# Side-chain chemistry at the interface between a nanobody and a CobW domain

A site built largely from loops poses an awkward chemical problem. Acidic side chains, exposed backbone and small nonpolar patches lie close together, and a binder must replace the water around the polar groups while still covering the nonpolar ones. The target here is the CobW C-terminal domain-containing protein of *Paracoccus methylarcula*, possibly a single domain of it, and the binder is a 114-residue nanobody. All structures and outcomes are computed, and none has been checked by experiment.

Target sequence: MPVPARGHVPTPAPHGQFASLLLTPDGLVDAEGLAQALAGDPDITRAKGFVPTRTGLALLHVVGHRNSVEAATGDHPVGVVCIGLKGRLDPARLNRAMSDAEAAVRPVS

Starting nanobody: QVQLVESGGGLVQAEGSLRLSCLVSGDISNALLMGWYRQAPGKQREFVARIDRFGNINYADSVRGRFTISKDNSKKTLYLQMGSLQPEDTAVYYCRLISYSIYWGQGTQVTVSS

The predicted pose of the binder on its target:
Amino acid sequence: MPVPARGHVPTPAPHGQFASLLLTPDGLVDAEGLAQALAGDPDITRAKGFVPTRTGLALLHVVGHRNSVEAATGDHPVGVVCIGLKGRLDPARLNRAMSDAEAAVRPVS
Amino acid sequence: QVQLVESGGGLVQAEGSLRLSCLVSGDISNALLMGWYRQAPGKQREFVARIDRFGNINYADSVRGRFTISKDNSKKTLYLQMGSLQPEDTAVYYCRLISYSIYWGQGTQVTVSS
Repeated sequence: MPVPARGHVPTPAPHGQFASLLLTPDGLVDAEGLAQALAGDPDITRAKGFVPTRTGLALLHVVGHRNSVEAATGDHPVGVVCIGLKGRLDPARLNRAMSDAEAAVRPVS
Repeated sequence: QVQLVESGGGLVQAEGSLRLSCLVSGDISNALLMGWYRQAPGKQREFVARIDRFGNINYADSVRGRFTISKDNSKKTLYLQMGSLQPEDTAVYYCRLISYSIYWGQGTQVTVSS
């Protein structure tokens, strides 16, 4: 009697295969620069969130290598959630990307 | 045009408590983040605590569990309740508000004697 083949649809990846990291800004942010840096990071699958800018709160989206920045409408919690494979997100590198984006904004006064 | 005025600083013995207040004047409709920073003599200014409009709070590791940030929107006031104070907490404490610009208060001195 042959053993039945294990023909089944692959189990969806459990939540434990992905991790998230919240980047919290500590100043005004160059949102375009941050979006480009995160989109260029090979360990980031997605990123989304809101950052303060010189022109107001901005919505940042990163999916793979693509990114967009647009003015936010309405109230939103400040911060950018970065998603990638567990063990691949490097908090030091990602927080440095935020710090660099903050440093790129020139003081007005 | 936003102005921030801190108060509540002073001299306190170790293990003591203080509550700092930051009164905000002007238009706060665009305020996104508010927070406290401190600068000890000979050191760089460092982050202490921040709160956003939704009440999400972050603390520096050195103060977590001892300090509590809060705000009262009706009074336009940000608070920092500081407990279990140690000499290492001695610094000028600054209130900060972020909107389209970054606004700082003048600072209030906190001195913790051993």

Residues are numbered sequentially along each chain, without an antibody numbering scheme. Every substitution is in the binder, and each design is built on and compared with the incumbent, the best design so far.

## Contacts around target Pro77 and Val78

As far as predicted binding goes, F54Y is detrimental. The binder's Phe54, in CDR2, lies against target Asp75, His76 and Pro77. Tyrosine keeps the ring and adds only a hydroxyl, yet the complex can no longer be modelled with confidence, and the original contacts do not show why.

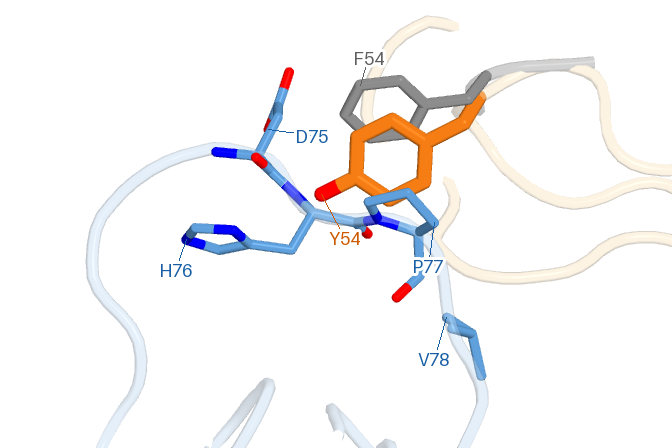
F54Y, laid onto the earlier design's pose, beside target Asp75, His76, Pro77 and Val78, with the old side chain gray, the new one orange and the target's residues blue. Here and below, any dashes link polar atoms that lie close in one sampled model; the text follows the consensus of the predictions, so the two can differ.

In summary, L33Y is a predicted setback. Leu33 of CDR1 makes a nonpolar contact with target Val78, whereas the tyrosine variant has no dependable placement. A long, rigid ring may fit poorly where leucine sits.

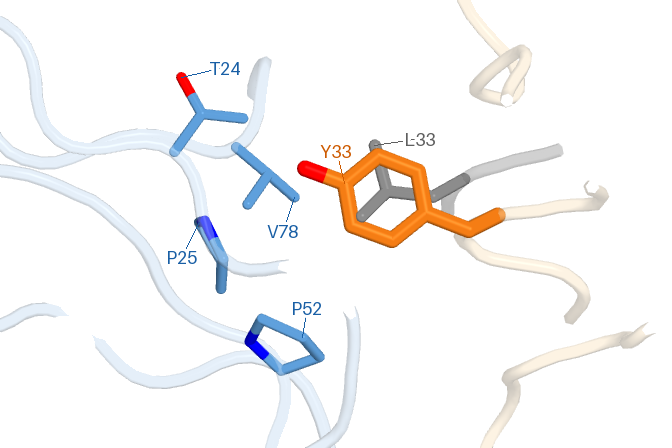
L33Y with target Thr24, Pro25, Pro52 and Val78.

L32P/L33I/F54L appears detrimental to modelled binding. In the incumbent, Leu32 of CDR1 rests on target Pro52 and Leu57, and the other two positions cover target Val78 and the adjoining loop. The replacements remain nonpolar, but the pose becomes uncertain. Proline restricts the backbone, isoleucine moves the branch point and leucine removes a ring, so any of them could be responsible.

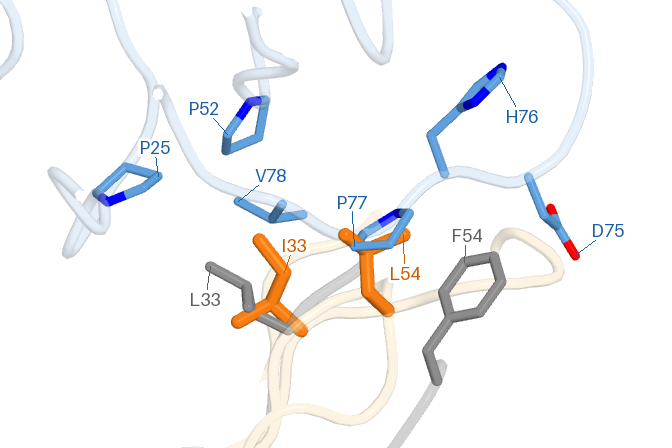
L33I and F54L, laid onto the earlier pose, with target Pro25, Pro52 and Asp75 to Val78.

The binder with R50T/N56F/S99M is predicted to underperform the incumbent. The binder's Arg50 contacts target Thr24 and forms a salt bridge with Asp26, while its Asn56 and Ser99 only graze the target. No reliable complex emerges. Loss of the charge pair is a plausible cause, although the two bulkier side chains may contribute.

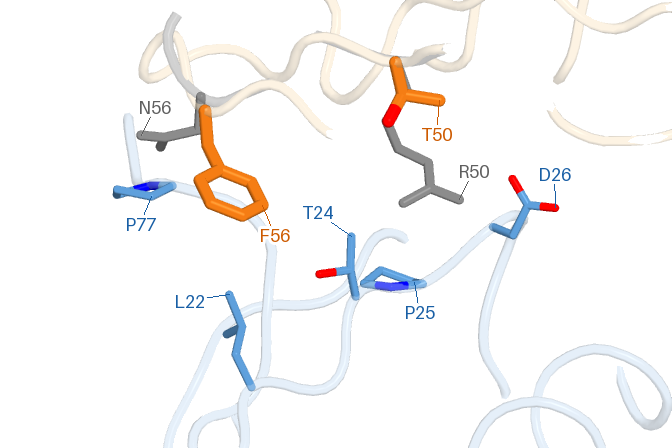
R50T and N56F, laid onto the earlier pose, with target Leu22, Thr24, Pro25, Asp26 and Pro77.

## CDR3 and the loops it faces

Once Y100N is made, the predicted interaction is strengthened, and this design becomes the incumbent. The binder's Tyr100 lay against target Thr55 and Gly56, whereas asparagine contacts target Arg54. A compact polar group may suit this polar loop better than a large ring does.

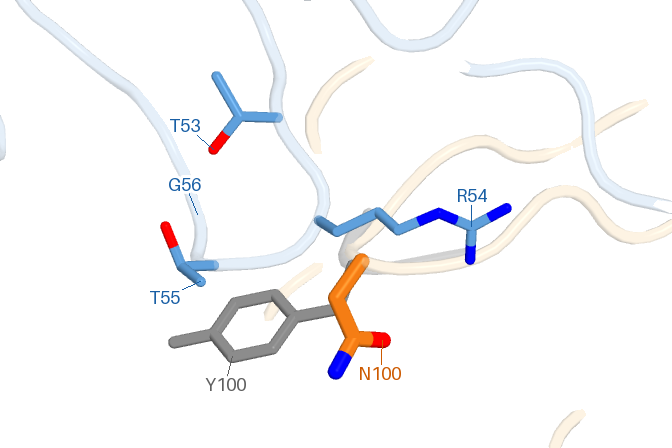
Y100N with target Thr53, Arg54, Thr55 and Gly56.

For predicted binding, L33V/R53I/N100R is strongly detrimental. It shortens the side chain facing target Val78, removes the salt bridge from the binder's Arg53 to target Asp75, and introduces a positive charge near target Arg54. The binding geometry is left unresolved, and these possible costs cannot be separated.

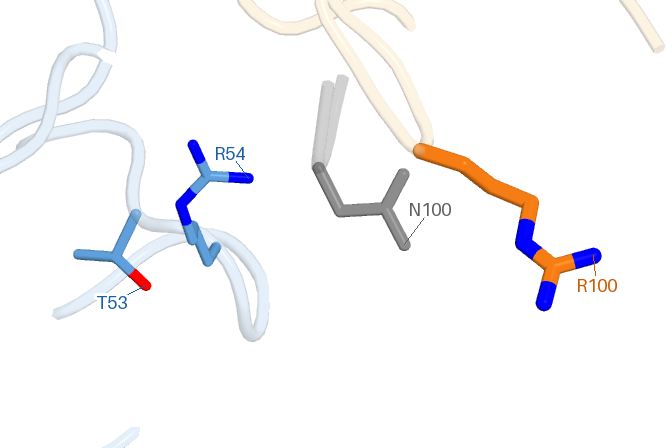
N100R, laid onto the earlier pose, with target Thr53 and Arg54.

The computed verdict on L33T/D52M/I102F is a large setback. The binder's Leu33 and Asp52 both engage target Val78, the latter through a hydrogen bond to its backbone, and Ile102 rests on target Leu28. Methionine cannot reproduce that bond, threonine offers less nonpolar surface and phenylalanine needs more room. Together they yield no trustworthy pose.

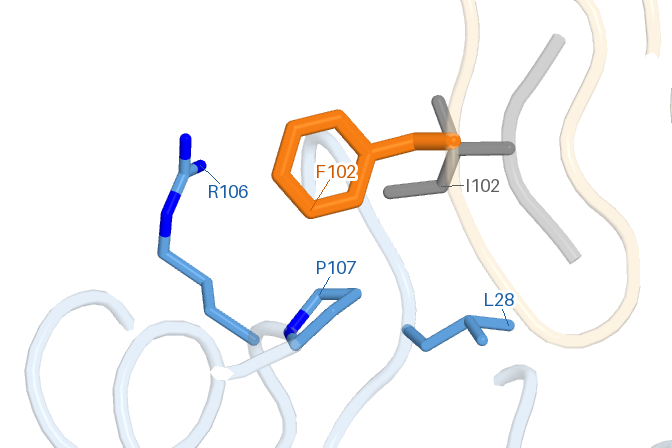
I102F with target Leu28, Arg106 and Pro107.

R96Y appears detrimental to predicted binding. Arg96 of CDR3 lies against target Asp26, pairing with its carboxylate and hydrogen bonding to its backbone. Neutral tyrosine cannot fill both roles, which probably explains why the variant is not confidently docked.

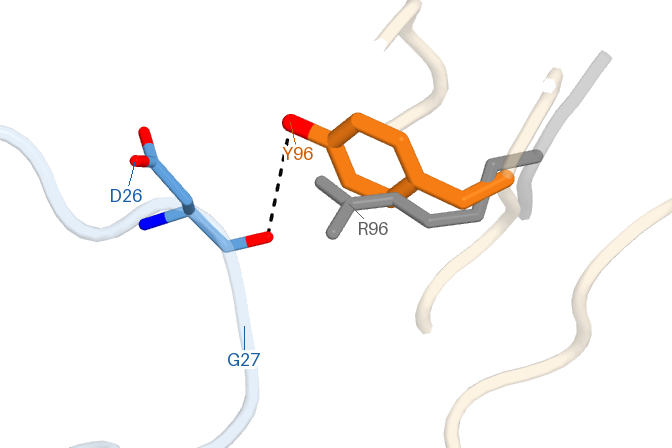
R96Y with target Asp26 and Gly27.

## The CDR1 and CDR2 surfaces

The binder with L32Q is predicted to outbind the incumbent by a wide margin, and replaces it. Glutamine touches the same target residues as leucine, Pro52 and Leu57, so the contacts do not explain the gain. Its methylene groups can preserve packing while its amide may be better suited to a partly exposed position.

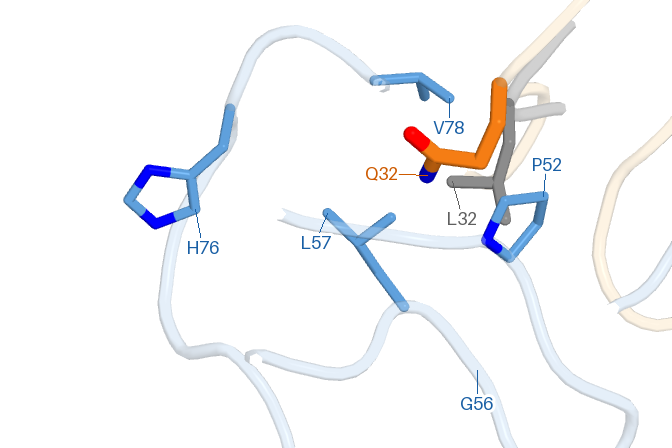
L32Q with target Pro52, Gly56, Leu57, His76 and Val78.

Once F54Y is made in this background, the predicted interaction is severely undermined. Phenylalanine still lies along target Asp75 to Pro77, and tyrosine again leaves the pose in doubt. The binder's Gln32 and Asn100 are thus not enough to accommodate the hydroxyl.

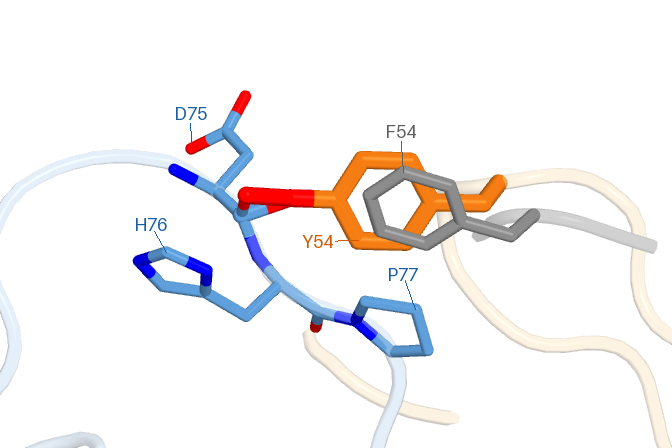
F54Y with target Asp75, His76 and Pro77.

As far as modelled binding goes, R53Y/N100R/S101G is highly detrimental. The binder gives up its salt bridge to target Asp75, again brings arginine toward target Arg54, and replaces a serine that brushes target Leu28 with flexible glycine. No convincing complex results. Charge repulsion is a candidate cause, but N100R is not tested alone.

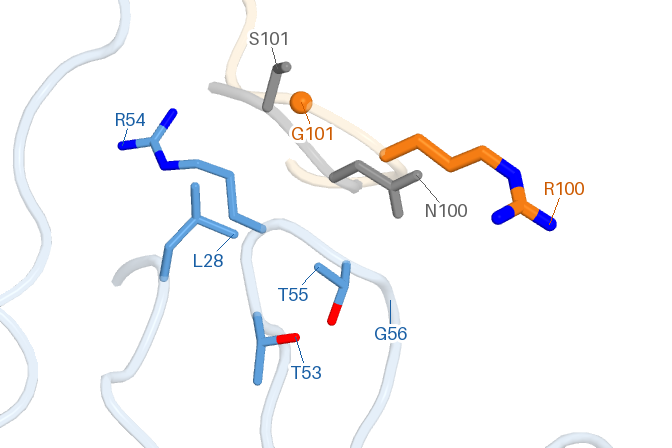
N100R and S101G, laid onto the earlier pose, with target Leu28 and Thr53 to Gly56.

In summary, R53N/F54Y/S101E is a predicted improvement, and all three substitutions pass into the new incumbent. The binder's Asn53 stays against target Asp75 without the salt bridge, its Tyr54 keeps the contacts of phenylalanine, and its Glu101 lightly touches target Leu28 and Arg54, a potentially complementary charge.

The interface also shifts elsewhere. The binder's Gln32 exchanges its packing against target Leu57 for contact with Gly56, and hydrogen bonds to the target backbone at Thr53 and Leu57. Binder Arg96 and Ile98 lose their packing against target Asp26 and Pro52, respectively. The new hydrogen bonds may underlie the gain, but no single substitution can be credited. Tyrosine at position 54 is evidently acceptable in this company, perhaps because its smaller neighbour lets the loop settle differently.

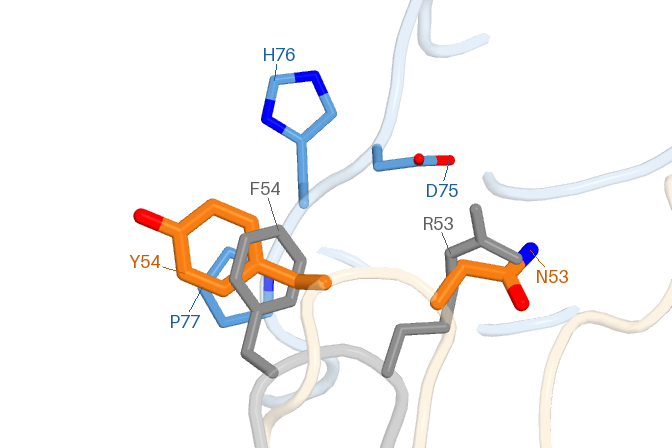
F54Y and R53N with target Asp75, His76 and Pro77.

## Contacts along target Asp26 to Leu28

I102Y appears detrimental to computed binding. Isoleucine rests on target Leu28. Tyrosine retains that contact, reaches target Gly27 and hydrogen bonds to the Leu28 backbone, while the backbone of the binder's Asn100 gains a hydrogen bond to target Arg54. These additions do not account for the outcome, and they show that a richer set of contacts need not mean a better design.

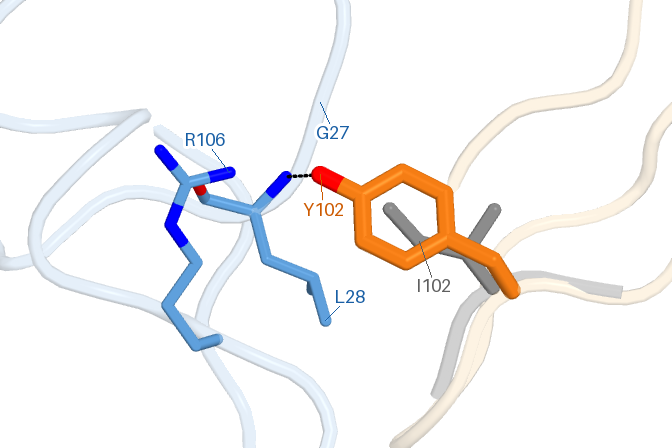
I102Y with target Gly27, Leu28 and Arg106.

The binder with Y54S/N56D/I98E is predicted to fall far short of the incumbent. The binder's Tyr54 and Asn56 cover the target loop at Pro77, and Ile98 covers target Gly27 and Leu28. The variant cannot be placed reliably, perhaps because it strips away nonpolar surface while adding negative charge near the target's aspartates.

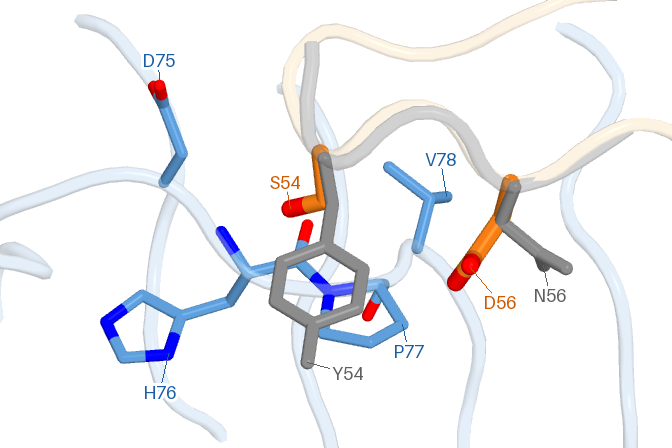
Y54S and N56D, laid onto the earlier pose, with target Asp75 to Val78.

Once R50D is made, the predicted interaction is greatly undermined. The binder's Arg50 lies against target Asp26 and forms a salt bridge with it. Aspartate shortens the side chain and reverses its charge, and no credible pose remains. Together with the earlier threonine-containing variant, this suggests a need for a long, positive side chain.

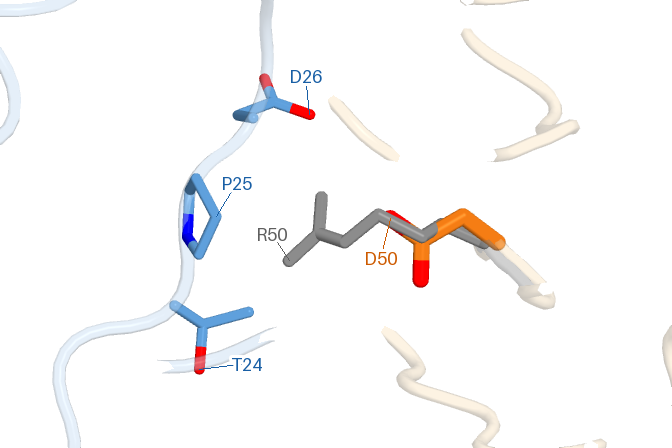
R50D, laid onto the earlier pose, with target Thr24, Pro25 and Asp26.

For predicted binding, R96L is strongly detrimental. Leucine can offer neither the salt bridge nor the backbone hydrogen bond that the binder's Arg96 makes with target Asp26, and the docking becomes uncertain. Since tyrosine also fares poorly here, the guanidinium group seems to matter more than bulk.

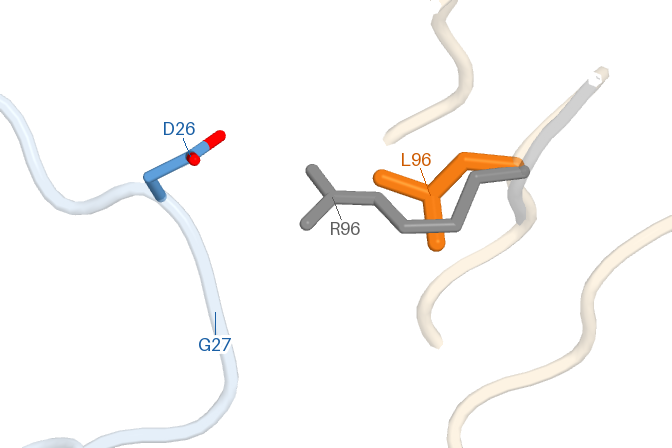
R96L, laid onto the earlier pose, with target Asp26 and Gly27.

## CDR2 against target Asp75

The computed verdict on N53Y is a large setback. Tyrosine keeps asparagine's contact with target Asp75 and adds a hydrogen bond to it. However, the binder's Gln32 loses its hydrogen bonds to the target backbone at Thr53 and Leu57, along with its contact with Gly56. Gln32 returns to packing against target Leu57, and binder Ile98 against target Pro52. The larger residue seems to shift the binder, buying a local bond at the expense of more valuable distant ones.

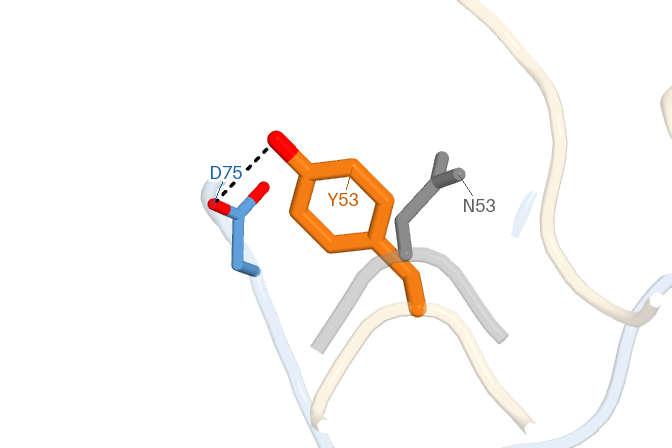
N53Y with target Asp75.

Y54E appears highly detrimental to predicted binding. The binder's tyrosine ring spans target Asp75, His76 and Pro77, whereas the glutamate variant has no well-defined pose. Glutamate lacks a flat face to set against proline and brings a carboxylate toward Asp75, and both effects probably count against it.

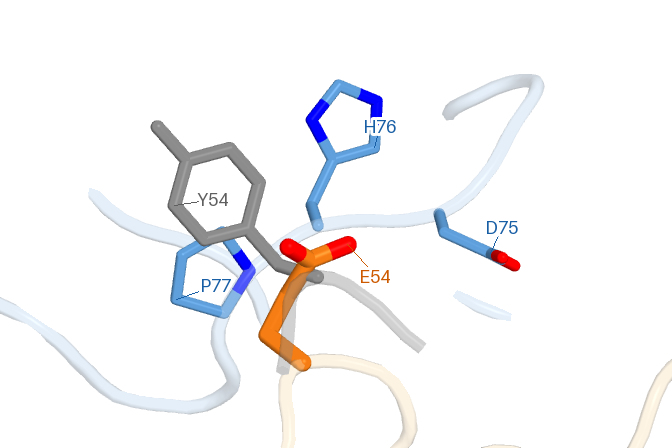
Y54E with target Asp75, His76 and Pro77.

## The interface as a whole

The best design carries L32Q/R53N/F54Y/Y100N/S101E. Its interface is modelled with confidence, and it is predicted to bind far better than the starting nanobody.

Final sequence: QVQLVESGGGLVQAEGSLRLSCLVSGDISNAQLMGWYRQAPGKQREFVARIDNYGNINYADSVRGRFTISKDNSKKTLYLQMGSLQPEDTAVYYCRLISNEIYWGQGTQVTVSS

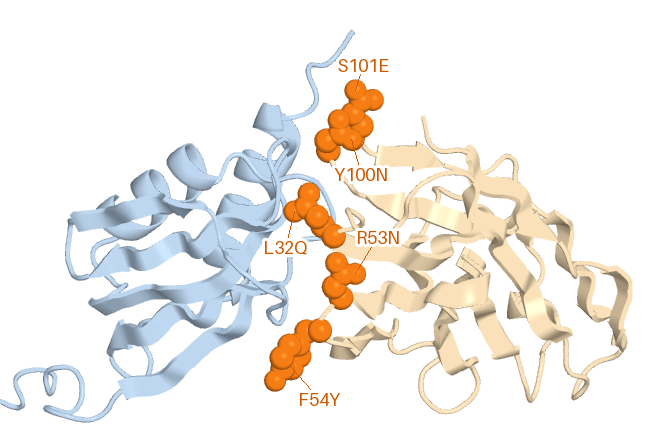
The whole final complex, with the target pale blue, the binder pale orange and the side chains that differ from the start shown as orange spheres.

The predictions favor a binder that meets target Asp26 with arginines at positions 50 and 96, supported by a hydrogen bond from framework Tyr37. At position 32 they favor glutamine, which can both pack against target Pro52 and bond to the nearby backbone. Nonpolar contact comes from binder Leu33 on target Val78 and from Ile98 and Ile102 on target Leu28, while binder Asp52 bonds to the Val78 backbone.

Along target Asp75 to Pro77, the preferred arrangement is an aromatic ring at binder position 54, flanked by asparagines at 53 and 56. Tyrosine is favored there only together with Asn53 and Glu101, and phenylalanine is preferred without them. At position 100, small, polar asparagine is favored over tyrosine.

The predictions argue against removing either arginine, placing an acid at 50 or 54, and introducing tyrosine at 33, 53 or 102. Arginine at 100 is also suspect, though only from combined substitutions. A new hydrogen bond is worth pursuing only if the rest of the interface holds.